# Shaping a nanobody against a DUF4279 protein

The target is a bacterial DUF4279 domain-containing protein: MAELARAVASLRVVGDDLQPDDVSALLGCAPTNAWAKGDTLTSHGASRTARFGMWSLQAEEAEPGDLDAQVAAILSRLTQDETVWAEVGYRYDLDLFCGWFMKYGNEGTTIGPDTMSALGRRGIPLDIDLYGGDSERVPD

The starting binder is a 116-residue nanobody: EVQLVESGGGLVQAGGSLGLSCSASGLTVGTNINGWYRQAPGKQREFVARIFISGVTTYADTVKGRFTISRDNAKNTVYLQMNSLKPEDTAVYYCSSRTKSGTEYWGQGTLVTVSS

Predicted starting complex, target first:
């Protein structure tokens, strides 16, 4: 089985009442990106009004995919206080967003038990978006 | 019945200090997110300070280093200590308390006037 060709990973905190500075103070780290509901967002010269608040912290992309390293990099910057994570989780929507990009239709990756435990203790679900390749792999 | 009652407002000279209190009944401040807001004449209400259930605090940039939010769970009271006051701090100050269900309660406000 070929390894997952490329992966992105971001911790996301979402809420209508989210103020970015509140989440930064709670988690103890500045975000990669953040905005409040109603902010003007600009990308490639286009703009839109944010429909909800967002605070996100992005790991370096991995080629090949390496979720264990990406999660470790993210969590190492953040509070270890599980009571803070509980407060974040009941006030906001929380996830670890994974964008997994396959070159072929049969690729995989391993998520280690320490990674699963770290996410589980903090109440962080995985949200996986798979971008499949062609199912016609080169035959063995 | 939920009530939040602010007290401690008044007239103070620029550079002075003033402590505000917000006494709560019908809710428990220690299980809520508590905050202070202010509204000057002719202006929109603005955020001043917030204390989370965990004890983490945040402040508006205009008051950082001068104001301190705190709470006393035994007295069911939230405080705002205001130091190095400026005429620009003149406003009606409101306390708020937001429950786990998302309901937000407000006090009726206390006036702070800072004279130059």

The target's site combines loop residues Asp17 and Gln19 with helical residues Asp22, Ala25, Leu26, Thr83, Val84, Glu87, Tyr90 and Arg91. Every swap is in the binder, numbered sequentially rather than by an antibody scheme, and is judged against the incumbent, the best design so far. All structures and binding effects are computed estimates that only experiments could confirm.

## Thr28 to Ser, Arg98 to Leu

In CDR1, Thr28 makes no steady contact; in CDR3, Arg98 forms a salt bridge with target Asp17 but lies near the like-charged Arg91. What happens with Ser and Leu in their places?

Predicted affinity is far lower, and no reliable pose emerges. Losing the salt bridge may outweigh any relief from repulsion, though the swaps are not separated.

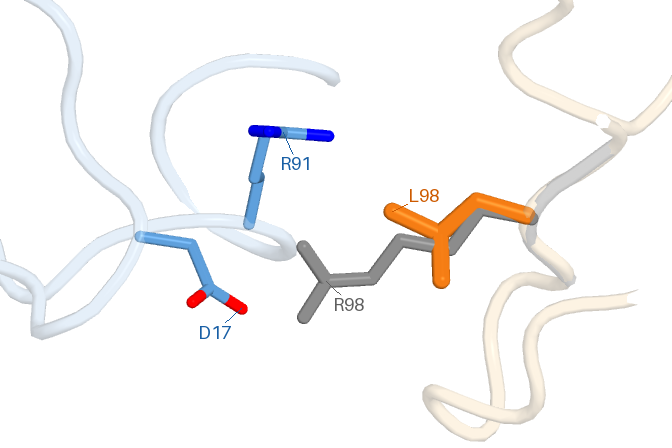
Arg98 to Leu overlaid on the earlier pose near Asp17 and Arg91, with the old side chain gray, the new orange and target residues blue. These views use one predicted model apiece and draw its polar contacts as dashes; the description keeps to bonds found in a majority of the models.

## Ile53 to Thr

Ile53, in CDR2, packs against target Glu87 and Tyr90 and hydrogen-bonds to Glu87 through its backbone. Can Thr do the same job?

The variant scores below the incumbent, its placement uncertain. Thr keeps the branched shape but probably offers too little nonpolar surface.

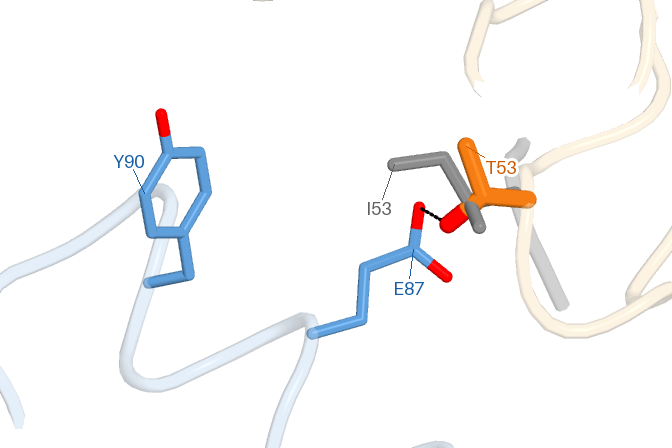
Ile53 to Thr beside Glu87 and Tyr90.

## Lys100 to Trp

Lys100, in CDR3, lies against target Tyr90. How does Trp fare there?

It brings a large predicted loss and no convincing pose. A rigid ring system may not fit where a slender, flexible chain does.

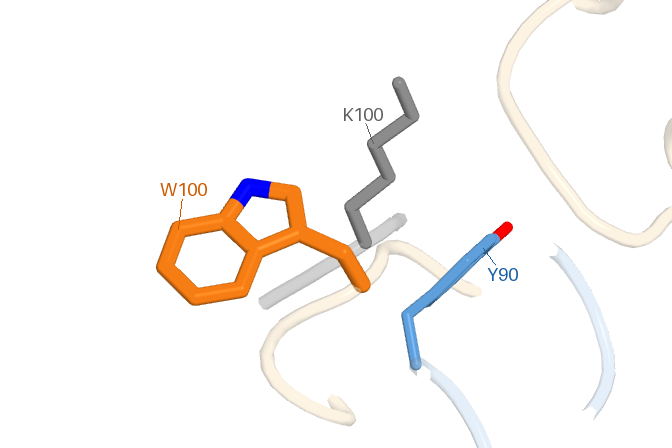
Lys100 to Trp on the earlier pose, beside Tyr90.

## Ile33 to Trp, Arg50 to Lys

Ile33, in CDR1, packs against target Arg91, while Arg50, in CDR2, forms a salt bridge with Asp22. What follows from Trp at 33 and Lys at 50?

The modelled interface deteriorates sharply. With no dependable pose, contacts cannot explain why, and neither swap can be blamed alone.

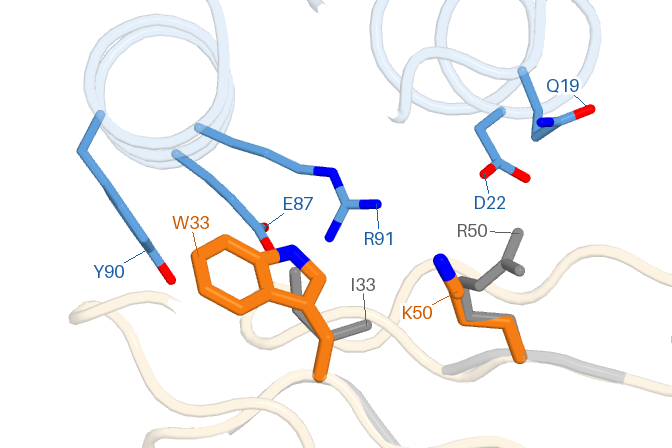
Ile33 to Trp and Arg50 to Lys on the earlier pose, near Asp22, Glu87 and Arg91.

## Ile53 to Lys

Ile53 rests on the target's Tyr90 and acidic Glu87. Would Lys suit these neighbors?

Predicted affinity is much lower, and the binder finds no clear position. Compact nonpolar packing seems to matter more here than a possible charge pair.

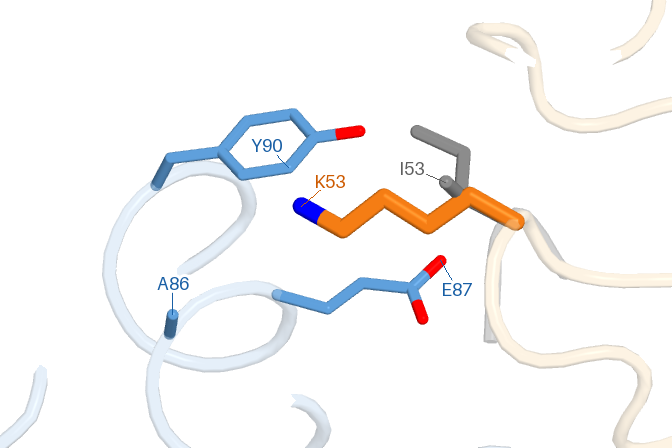
Ile53 to Lys on the earlier pose, near Ala86, Glu87 and Tyr90.

## Phe52 to Asn

Phe52, in CDR2, covers target Asp22, Leu26 and Glu87. What does the smaller, polar Asn make of this spot?

The design scores far below the incumbent and cannot be placed reliably. Asn probably leaves hydrophobic Leu26 poorly covered.

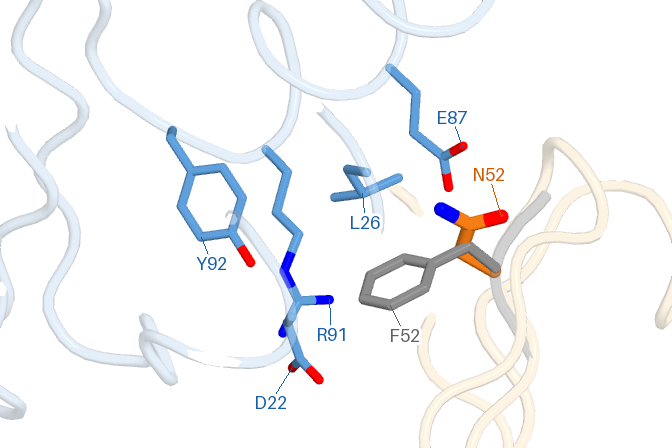
Phe52 to Asn on the earlier pose, near Asp22, Leu26 and Glu87.

## Ile33 to Trp, Thr99 to Ala

Ile33 leans on target Arg91, and Thr99, in CDR3, has no lasting contact. What if they become Trp and Ala?

This is a predicted gain, and the new incumbent carries both swaps. Trp33 hydrogen-bonds to Glu87 and packs against Arg91 and Tyr92, Ala99 grazes Arg91, and binder Ile53 loses touch with Tyr90. The added contacts may help, but neither swap is isolated.

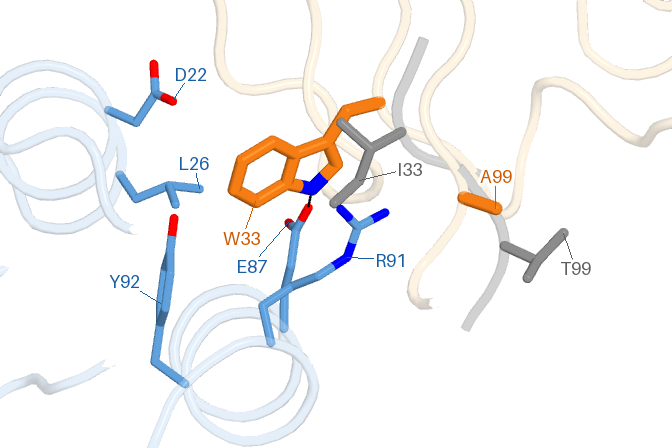
Ile33 to Trp and Thr99 to Ala near Glu87, Arg91 and Tyr92.

## Val56 to Phe, Thr58 to Ile

In CDR2, Val56 touches target Ala25 and Leu26, and Thr58 touches Ala25. How does this patch take the larger Phe and Ile?

The predicted loss is large, with the pose left in doubt. Either swap might crowd the helix.

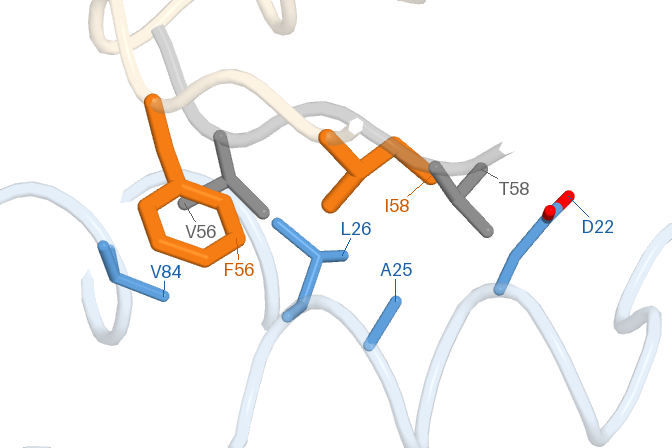
Val56 to Phe and Thr58 to Ile near Asp22, Ala25, Leu26 and Val84.

## Lys100 to Leu

Lys100 still packs against target Tyr90. Would nonpolar Leu serve?

Predicted affinity is far lower, without a trustworthy pose. Since Trp also loses here, the reach or charged tip of Lys may matter more than hydrophobicity.

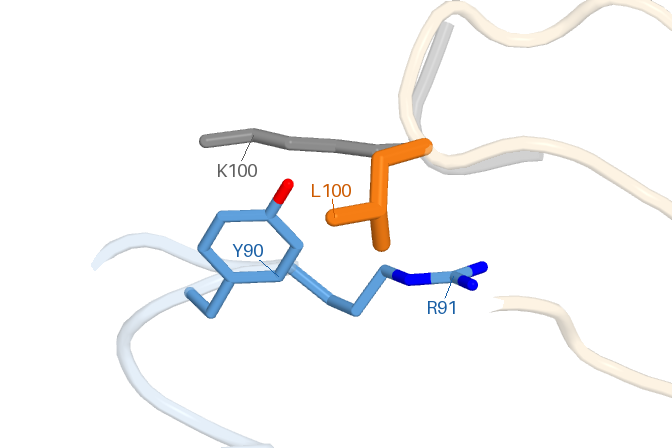
Lys100 to Leu on the earlier pose, beside Tyr90 and Arg91.

## Ile53 to Asn, Thr58 to Arg

Ile53 now packs only on target Glu87, keeping its backbone hydrogen bond, and Thr58 meets Ala25. What do Asn and Arg bring, respectively?

The pair scores well below the incumbent and yields no credible pose. Asn would fit the pattern of polar losses at 53, though bulky Arg could also be responsible.

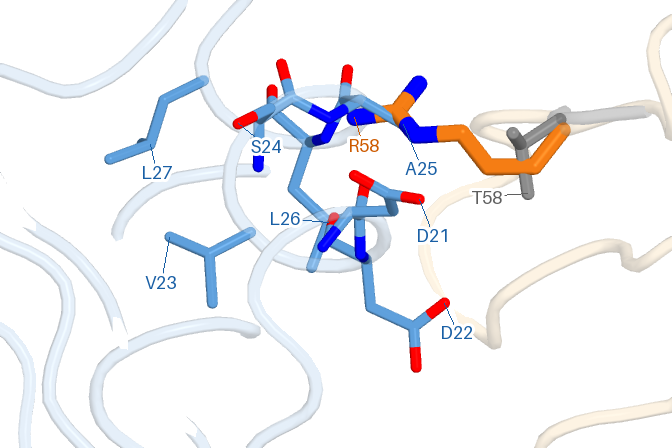
Thr58 to Arg on the earlier pose, along target residues Asp21 through Leu27.

## Phe52 to Arg, Arg98 to Tyr

Phe52 sits on target Asp22 and Leu26; Arg98 hydrogen-bonds through its backbone to Arg91, close to that residue's positive charge. What comes of Arg at 52 and Tyr at 98?

The modelled interface deteriorates badly, leaving no settled pose. Losing the ring over Leu26 could suffice, as Asn52 suggests, but Tyr98 may contribute.

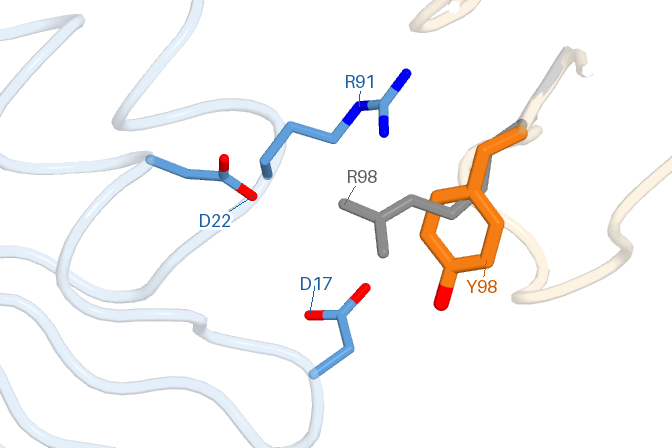
Arg98 to Tyr on the earlier pose, near Asp17, Asp22 and Arg91.

## Trp33 to Ser

Trp33 hydrogen-bonds to target Glu87 and packs against Arg91 and Tyr92. What happens when it shrinks to Ser?

The predicted gain is large, and Ser33 joins the incumbent. It hydrogen-bonds to Arg91, while binder Phe52 gains packing on Glu87 and Arg91. Binder Arg50 also ends up near Arg91's like charge. A small polar residue probably lets its neighbors settle better, so Trp's extra contacts were no proof of an ideal fit.

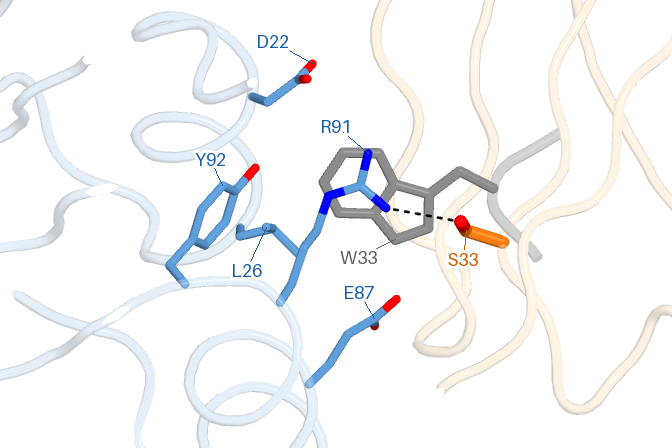
Trp33 to Ser near Glu87, Arg91 and Tyr92.

## Ile53 to Glu, Arg98 to Lys

Ile53 again packs on target Glu87 and Tyr90, while Arg98 pairs with Asp17 and rests against Arg91. How do Glu at 53 and Lys at 98 compare?

They score far below the incumbent, with no secure placement. Glu53 may repel Glu87; Lys98 preserves the charge, but its own effect is unknown.

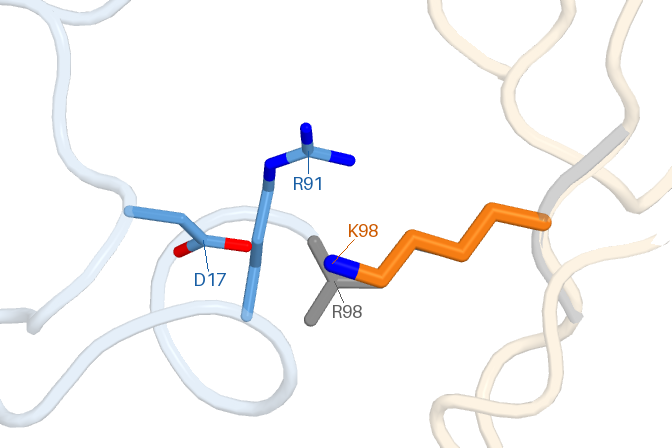
Arg98 to Lys on the earlier pose, near Asp17 and Arg91.

## Thr58 to Leu, Arg98 to His

Thr58 now hydrogen-bonds to target Asp22 and packs against it, and Arg98 retains its salt bridge to Asp17. Where do Leu at 58 and His at 98 lead?

Predicted affinity is much lower. The binder adopts a different pose, with Leu58 on Tyr90 and Arg91, and His98 on Ala25. Removing polar links to both aspartates may have freed it to reorient.

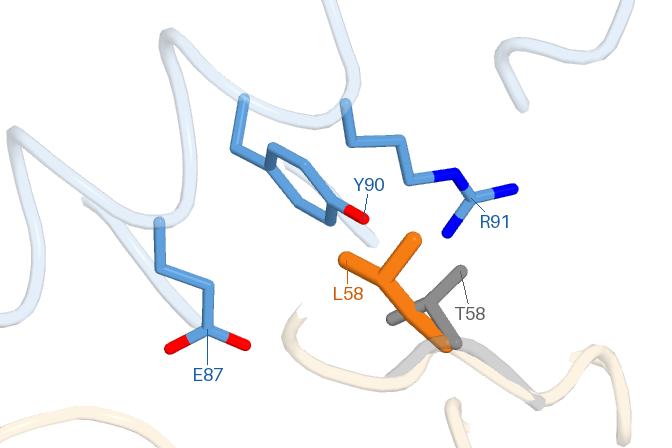
Thr58 to Leu near Glu87, Tyr90 and Arg91, with the old binder laid onto the new pose.

## Arg50 to Lys, Ser101 to Gly

Arg50 forms a salt bridge with target Asp22 but sits near Arg91; Ser101, in CDR3, has no steady partner. What do Lys and Gly change?

The modelled interface improves, and both swaps are kept. In a shifted pose, Lys50 holds Asp22 without the close approach to Arg91, Gly101 bonds to Asp17 through its backbone, and Arg98 bonds to Asp17's backbone. Binder Phe52 trades Glu87 and Arg91 for Ala25, which Thr58 gains and Val56 loses.

Less repulsion or a more flexible loop could explain the gain. Lys50 was part of a loss alongside Trp33, so its value may depend on its neighbors.

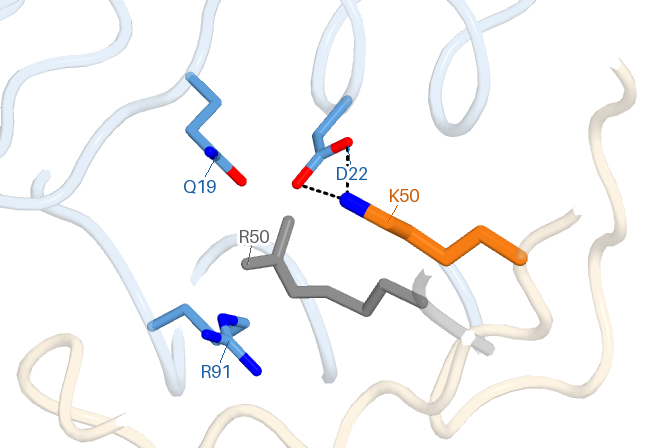
Arg50 to Lys near Gln19, Asp22 and Arg91.

## What this target wants

The best design carries Ser33, Lys50, Ala99 and Gly101, and scores far above the start with a confidently modelled interface: EVQLVESGGGLVQAGGSLGLSCSASGLTVGTNSNGWYRQAPGKQREFVAKIFISGVTTYADTVKGRFTISRDNAKNTVYLQMNSLKPEDTAVYYCSSRAKGGTEYWGQGTLVTVSS

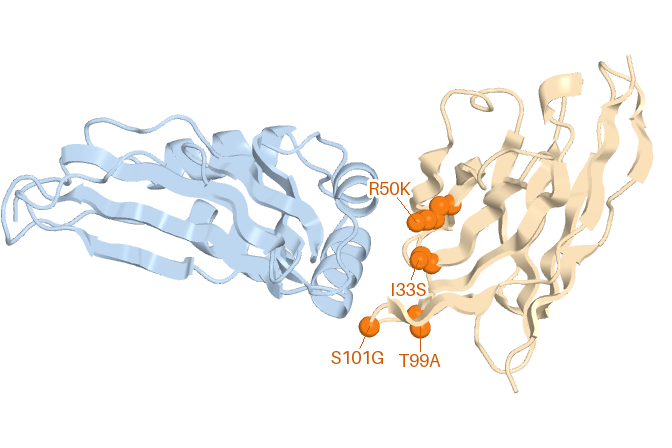
The final complex, with the target pale blue, the binder pale orange and side chains differing from the start as orange spheres.

In CDR2, the predictions favor a positive residue at 50 for target Asp22, aromatic Phe52 over Ala25 and Leu26, and nonpolar Ile53 against Glu87 and Tyr90. Ser54, never varied, hydrogen-bonds to Glu87 and touches Val84, while modestly sized Val56 and Thr58 rest on Leu26 and Ala25.

In CDR3, they favor Lys100 against target Tyr90, with small residues at 99, 101 and 102 whose backbones bond to Arg91 or Asp17. Arg98 reaches Asp17, Gln19 and Arg91; every replacement accompanies a loss, though none is tested alone. In CDR1, small, polar Ser33 is preferred to Trp, despite keeping no steady contact in the final pose.

The predictions argue against polar or charged replacements at 52 and 53, Trp or Leu at 100 and, less certainly because those swaps come in pairs, extra bulk at 56 and 58.